Researcher: The site on this autoinducer binding domain-containing protein from Paracoccaceae mixes an exposed strand edge, greasy side chains and scattered charges. How does a 63-residue minibinder satisfy them together?

The target is: MKNKATIAELIGLLHQESPAGFAIALHIRFSAPTFLFQSYPVAWSEEYTNKGLLMKDPTVAWGLTQTGAVRWSDLAEKDTAGVFEGARAHGLNYGVTIAISSGGLRSVASFVRSDREFTDEEIAAIRPLLAELHALTEGTDALSDEDREALTEMSIRMTHS

The starting design is: LRLVKPYLTVYFKDGSIITSKLYKDDDSDDEDDYYLVVTTYDKNGNIIATPTYDAKTGELISQ

Modeller: Every structure and outcome here is computed, not measured, and statements about binding rest on how a predicted interface scores. Initially, the binder's first strand pairs with the target's Thr34, Leu36 and Gln38, while its other strands face a helix running through target Arg148 and Ser155.

Researcher: What does the candidate Y11M+L22K do?

Modeller: Binder Tyr11 pairs backbones with target Leu36 and lies against it and Gln38; binder Leu22 touches target Thr159. The candidate scores below the start. No reliable pose emerges, so either substitution could be responsible.

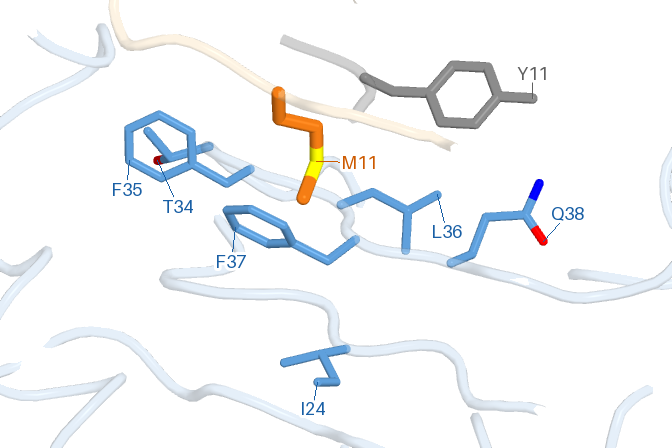
Y11M, overlaid on the earlier pose near target Leu36 and Gln38, with the old side chain gray, the new one orange and target residues blue. Only one of the repeated predictions is pictured each time, with dashes for its possible hydrogen bonds; the discussion ignores those that don't recur across predictions.

Researcher: And F12L+Y53Q? Binder Phe12 rests on target Phe35 and Leu143, and binder Tyr53 on target Thr152.

Modeller: It is predicted to bind more weakly than the start. Its placement is uncertain, perhaps because two broad aromatic surfaces go at once.

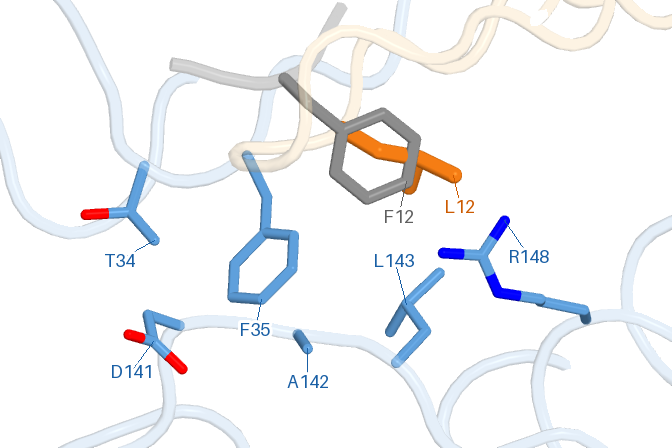
F12L near target Phe35 and Leu143.

Researcher: What about Y11M+V38S, pairing the same strand substitution with a change at binder Val38, which grazes target Thr152?

Modeller: That is computed to be unfavorable, with no settled pose. Suspicion falls on the recurring methionine, though it never appears alone.

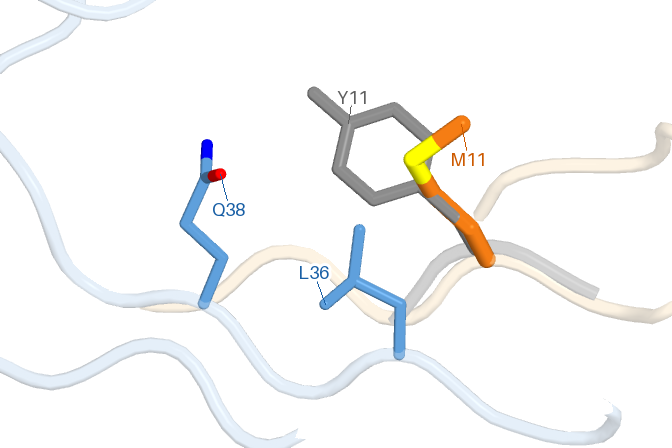
Y11M beside target Leu36 and Gln38.

Researcher: How does D26E+T40E fare?

Modeller: Binder Asp26 has no lasting target contact, while binder Thr40 hydrogen-bonds to target Arg148. The pair is predicted to boost binding and becomes the working design. Glu40 forms a salt bridge with Arg148, the likely source of the gain, since Glu26 still makes no steady contact.

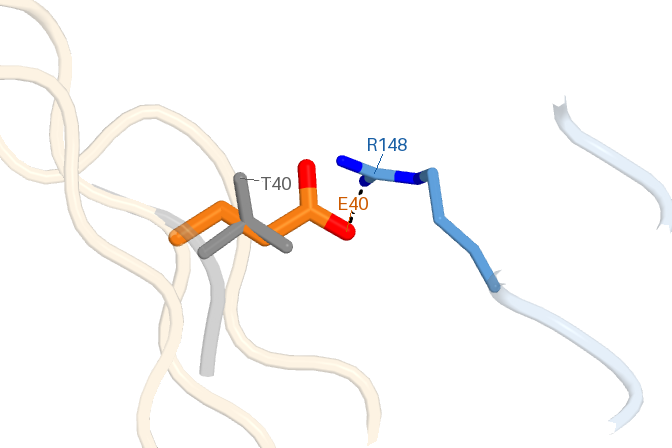
T40E with target Arg148.

Researcher: Then E40D+A55H shortens that acid and replaces binder Ala55, which touches target Thr159.

Modeller: It scores far below the working design and has no dependable pose. Aspartate may fall short of the arginine, or histidine may fit poorly.

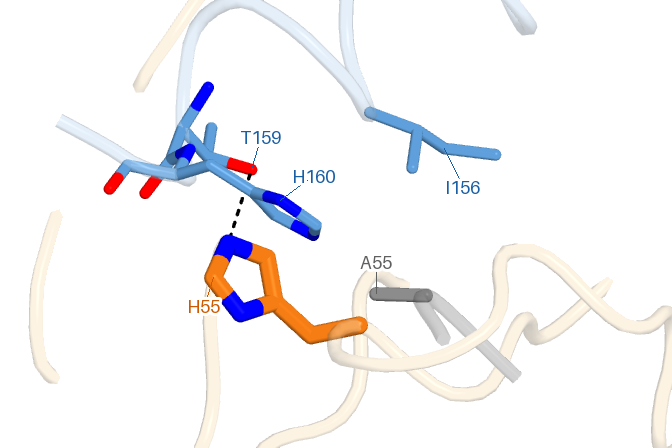
A55H near target Ile156, Thr159 and His160.

Researcher: What happens with K13P+I18M+D54P?

Modeller: Binder Lys13 pairs backbones with target Thr34, close to the like-charged Arg29. Binder Ile18 leans on target Arg148, and binder Asp54 has no steady partner. The set is predicted to diminish binding. Pro13 touches target Thr34, Phe35 and Asp141 but loses the backbone bond, and proline has no amide hydrogen to donate. Met18 shifts to target Leu151, and binder Phe12 meets Arg148, whose salt bridge disappears. Those lost polar links plausibly outweigh the new packing.

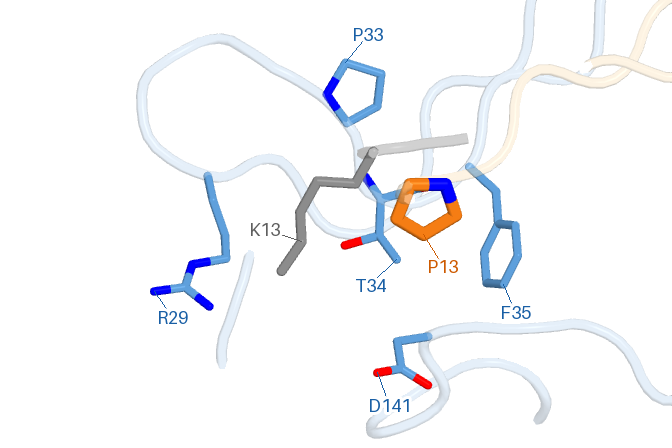
K13P among target Arg29, Thr34, Phe35 and Asp141.

Researcher: And I18M+A55Y, replacing the residues against target Arg148 and Thr159?

Modeller: This is computed to be strongly unfavorable, and the pose is unresolved. Met18 is compatible with a pose in the previous candidate, so the bulky Tyr55 is the likelier culprit.

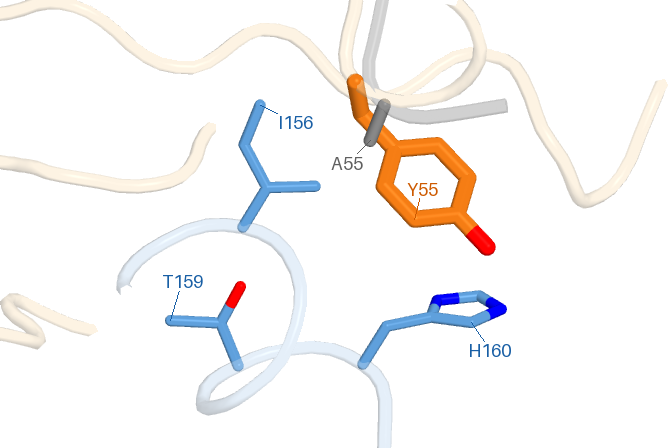
A55Y near target Ile156, Thr159 and His160.

Researcher: What of Y7K+L36Q? In the working design, binder Tyr7 covers target Ser155 and Met158, and binder Leu36 covers target Ser155 and Ile156.

Modeller: It is predicted to bind much more weakly. With no trustworthy pose, I can only infer that flexible polar chains replace this packing poorly.

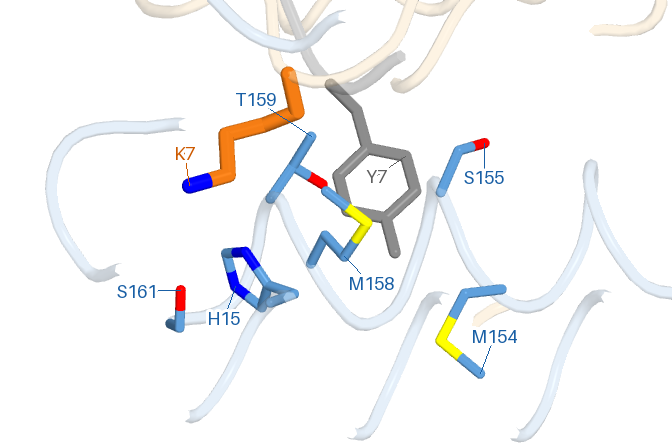
Y7K near target Ser155 and Met158.

Researcher: Does Y7R+L36I, at those same contacts, behave differently?

Modeller: It also scores far below the working design, without a clear pose. Isoleucine stays greasy but branches nearer the backbone, so either its shape or arginine's charge could be at fault.

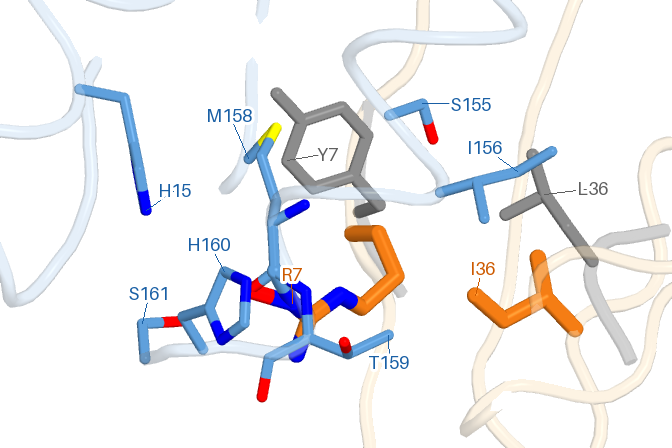
Y7R+L36I near target Ser155, Ile156 and Met158.

Researcher: Y7I+Y11P changes both the tyrosine on target Met158 and the one paired with target Leu36.

Modeller: That is predicted to diminish binding sharply. No convincing complex results; proline probably disrupts the strand pairing, and isoleucine offers no ring.

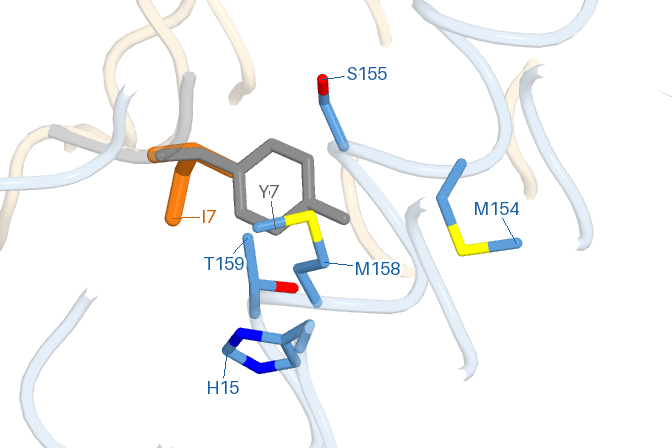
Y7I near target Ser155 and Met158.

Researcher: What about T9N+V10I+Y11V?

Modeller: Binder Thr9 pairs backbones with target Gln38, Val10 sits on target Phe37, and Tyr11 pairs with target Leu36. The trio is computed to be highly unfavorable, leaving placement uncertain. Asparagine's weaker preference for strands may contribute, as may losing tyrosine's ring.

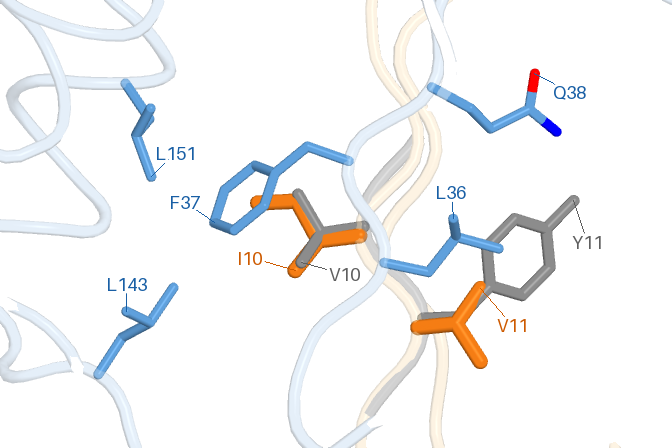
V10I+Y11V along target Leu36, Phe37 and Gln38.

Researcher: And L36T+V38N, where the binder meets target Ser155 and Ile156 and brushes Thr152?

Modeller: Much weaker binding is predicted. There is no firm pose, but added polarity may ill suit the face covering this helix.

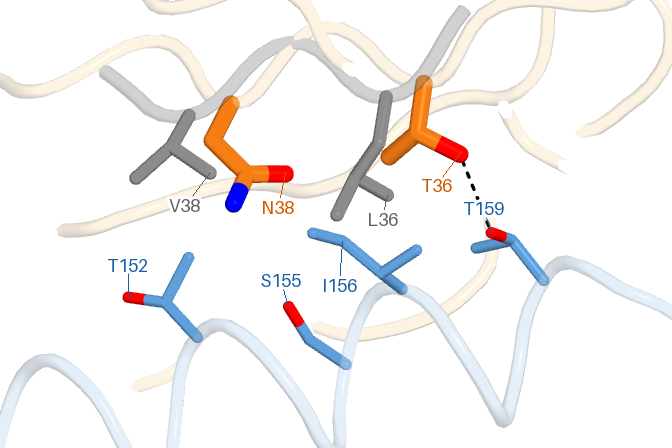
L36T+V38N facing target Thr152, Ser155 and Ile156.

Researcher: How about Y7W+T19L+A49S? Of these binder residues, only Tyr7 steadily touches the target, at Ser155 and Met158.

Modeller: It is predicted to bind more tightly, and all three carry forward. Trp7 packs against target His15, Ser155, Met158 and Thr159, hydrogen-bonds to Ser155, and bonds to His15 through its own backbone. Binder Pro6 also picks up target Pro41. Leu19 and Ser49 make no steady contact, so the larger ring probably explains the gain.

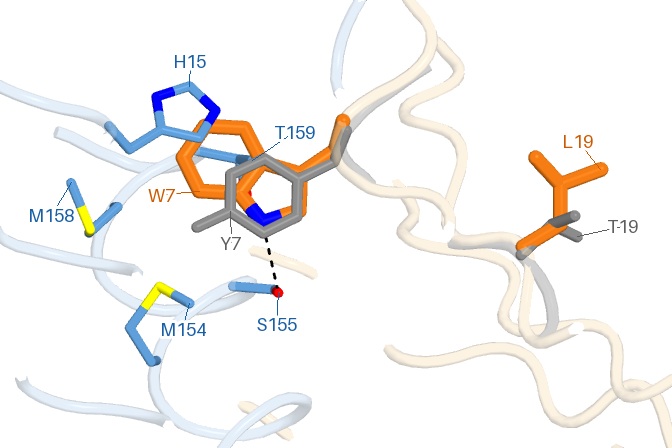
Y7W+T19L, with target His15, Ser155, Met158 and Thr159.

Researcher: What does P6Q+A55L do?

Modeller: Binder Pro6 lies on target Pro41 and Val42, while Ala55 now only skims target Ile156, Thr159 and His160. The candidate scores above the working design and replaces it. Gln6 keeps Val42, and Leu55 packs against Ile156 and Thr159, its backbone bonding to His160, although binder Leu22 loses its packing on Thr159. Leucine may fill space that alanine leaves open and rings fit badly.

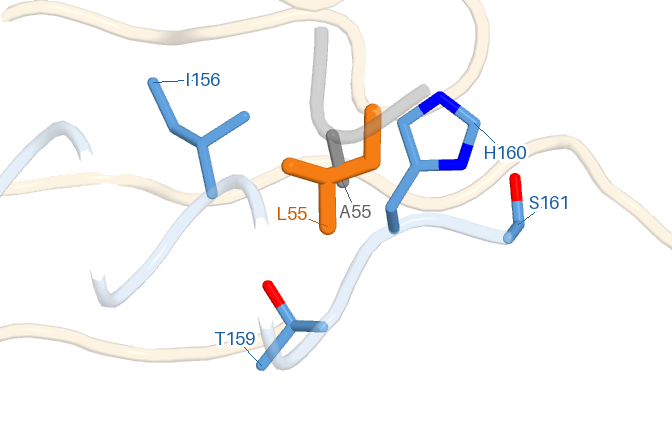
A55L with target Ile156, Thr159 and His160.

Researcher: And T9I+L36Y, at the binder residues paired with target Gln38 and resting on target Ser155 and Ile156?

Modeller: The change is computed to be very unfavorable, with no credible pose. Smaller, rebranched, polar and larger replacements for binder Leu36 all accompany heavy losses, suggesting a close fit, though none is isolated.

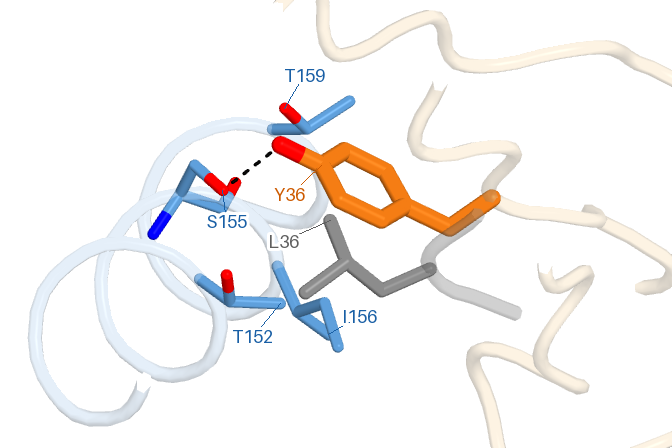
L36Y facing target Ser155 and Ile156.

Researcher: What about L3E+F12E+L55A?

Modeller: Binder Leu3 has no steady contact, Phe12 covers target Phe35 and Leu143, and Leu55 covers target Ile156 and Thr159. Together the substitutions are predicted to diminish binding. Glu12 keeps those neighbors and adds Ala142, a hydrogen bond to Leu143's backbone and a salt bridge with Arg148. Binder Asp32 and Lys56 reach target His160, but Ala55 makes only glancing contact. The additions apparently cannot repay the lost hydrophobic bulk.

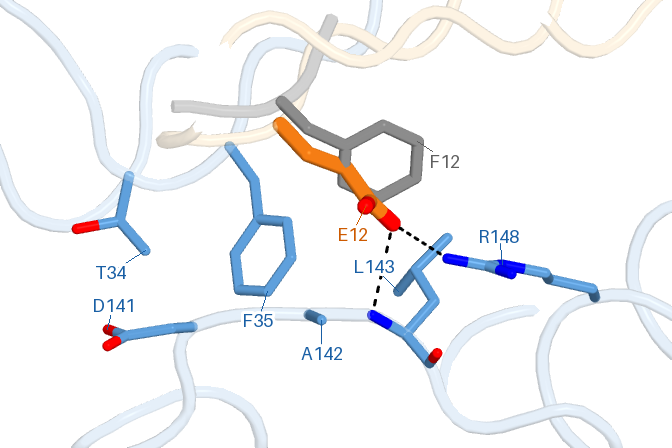
F12E among target Phe35, Ala142, Leu143 and Arg148.

Researcher: How does L8I+V10A+Y11F compare?

Modeller: Binder Leu8 nestles against target Ile11, Phe22 and Phe37, and Val10 against Phe37. Tyr11, besides its strand pairing, now hydrogen-bonds to target Gln38. The candidate scores far below the working design. No pose is secure; reshaping the greasy contacts or removing the hydroxyl could each matter.

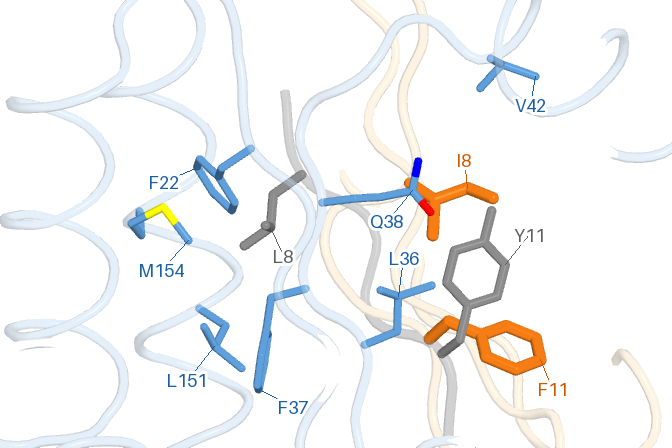
L8I+Y11F near target Phe22, Leu36, Phe37 and Gln38.

Researcher: And W7F+K13F+Y53H?

Modeller: Binder Trp7 spans target His15 to Met158, Lys13 pairs with target Thr34 and now forms a salt bridge with Asp141, and Tyr53 rests on target Thr152 and Ile156. Binding is predicted to be far weaker. Phe7 retains only Met158 and Thr159. Phe13 keeps the backbone pairing and touches target Arg29 and Ala32, but forfeits the salt bridge. His53 keeps its neighbors, while binder Tyr11 stops packing on Gln38. The smaller ring at position 7 and the lost charge pair are plausible causes.

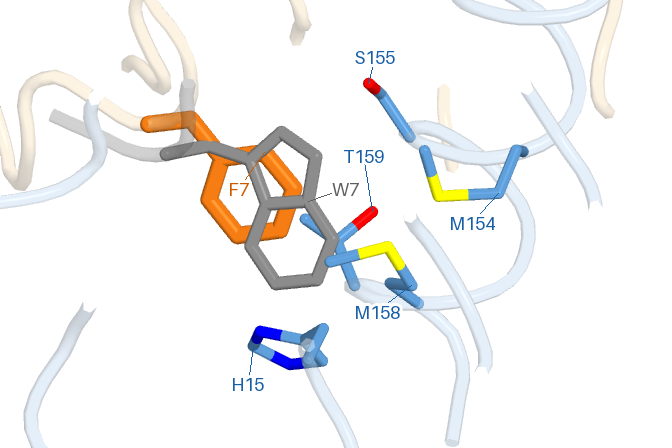
W7F near target His15, Ser155, Met158 and Thr159.

Researcher: What of L22Y+Y34M? Binder Leu22 hardly reaches target Thr159, and binder Tyr34 touches target Ser161.

Modeller: The pair is computed to be favorable and is kept. Tyr22 hydrogen-bonds to the backbone of target Ser155 and packs on Ser155 and Met158, while Met34 has no steady contact. Trp7 trades packing on Ser155 and Thr159 for target Phe22, Ser39 and Met154, and Tyr11 again stops packing on Gln38. The gain probably comes from the new tyrosine and the resettled tryptophan.

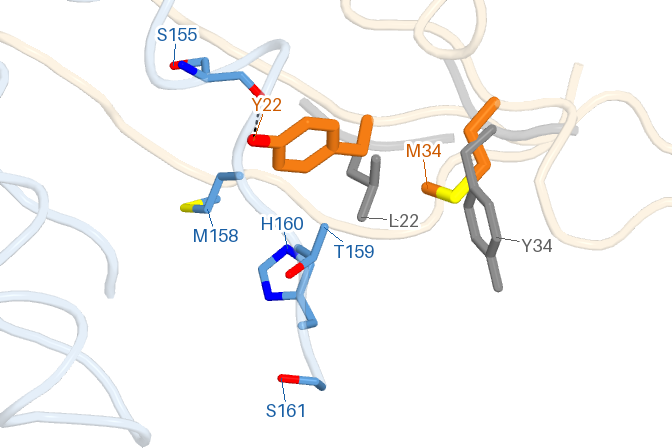
L22Y+Y34M near target Ser155, Met158 and Ser161.

Researcher: Which design comes out best overall?

Modeller: That last one, which scores far above the start and has a confidently predicted interface. It carries P6Q+Y7W+T19L+L22Y+D26E+Y34M+T40E+A49S+A55L.

Its sequence is: LRLVKQWLTVYFKDGSIILSKYYKDEDSDDEDDMYLVVTEYDKNGNIISTPTYDLKTGELISQ

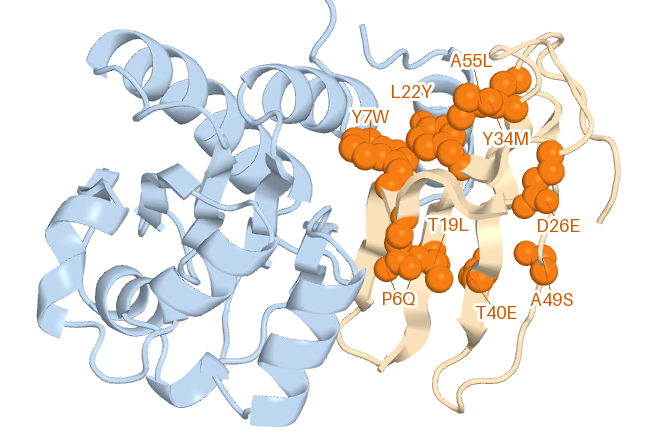
The whole final complex, with the target pale blue, the binder pale orange and side chains that differ from the start as orange spheres.

Researcher: So what does this target want from a binder?

Modeller: The predictions favor an unbroken strand, with binder Thr9, Tyr11 and Lys13 pairing with target Gln38, Leu36 and Thr34, and hydrophobic Leu8, Val10 and Phe12 covering target Phe22, Phe37 and Phe35. They favor tryptophan at binder position 7 and tyrosine at 22 around target Ser155 and Met158, leucines at 36 and 55 and tyrosine at 53 along the helix, and glutamate at 40 for target Arg148.

They disfavor proline at 11 or 13, smaller or charged residues at 7 and 12, rings at 55, and replacing binder Leu36 or Tyr11. Because every candidate combines substitutions, each single-position preference remains an inference.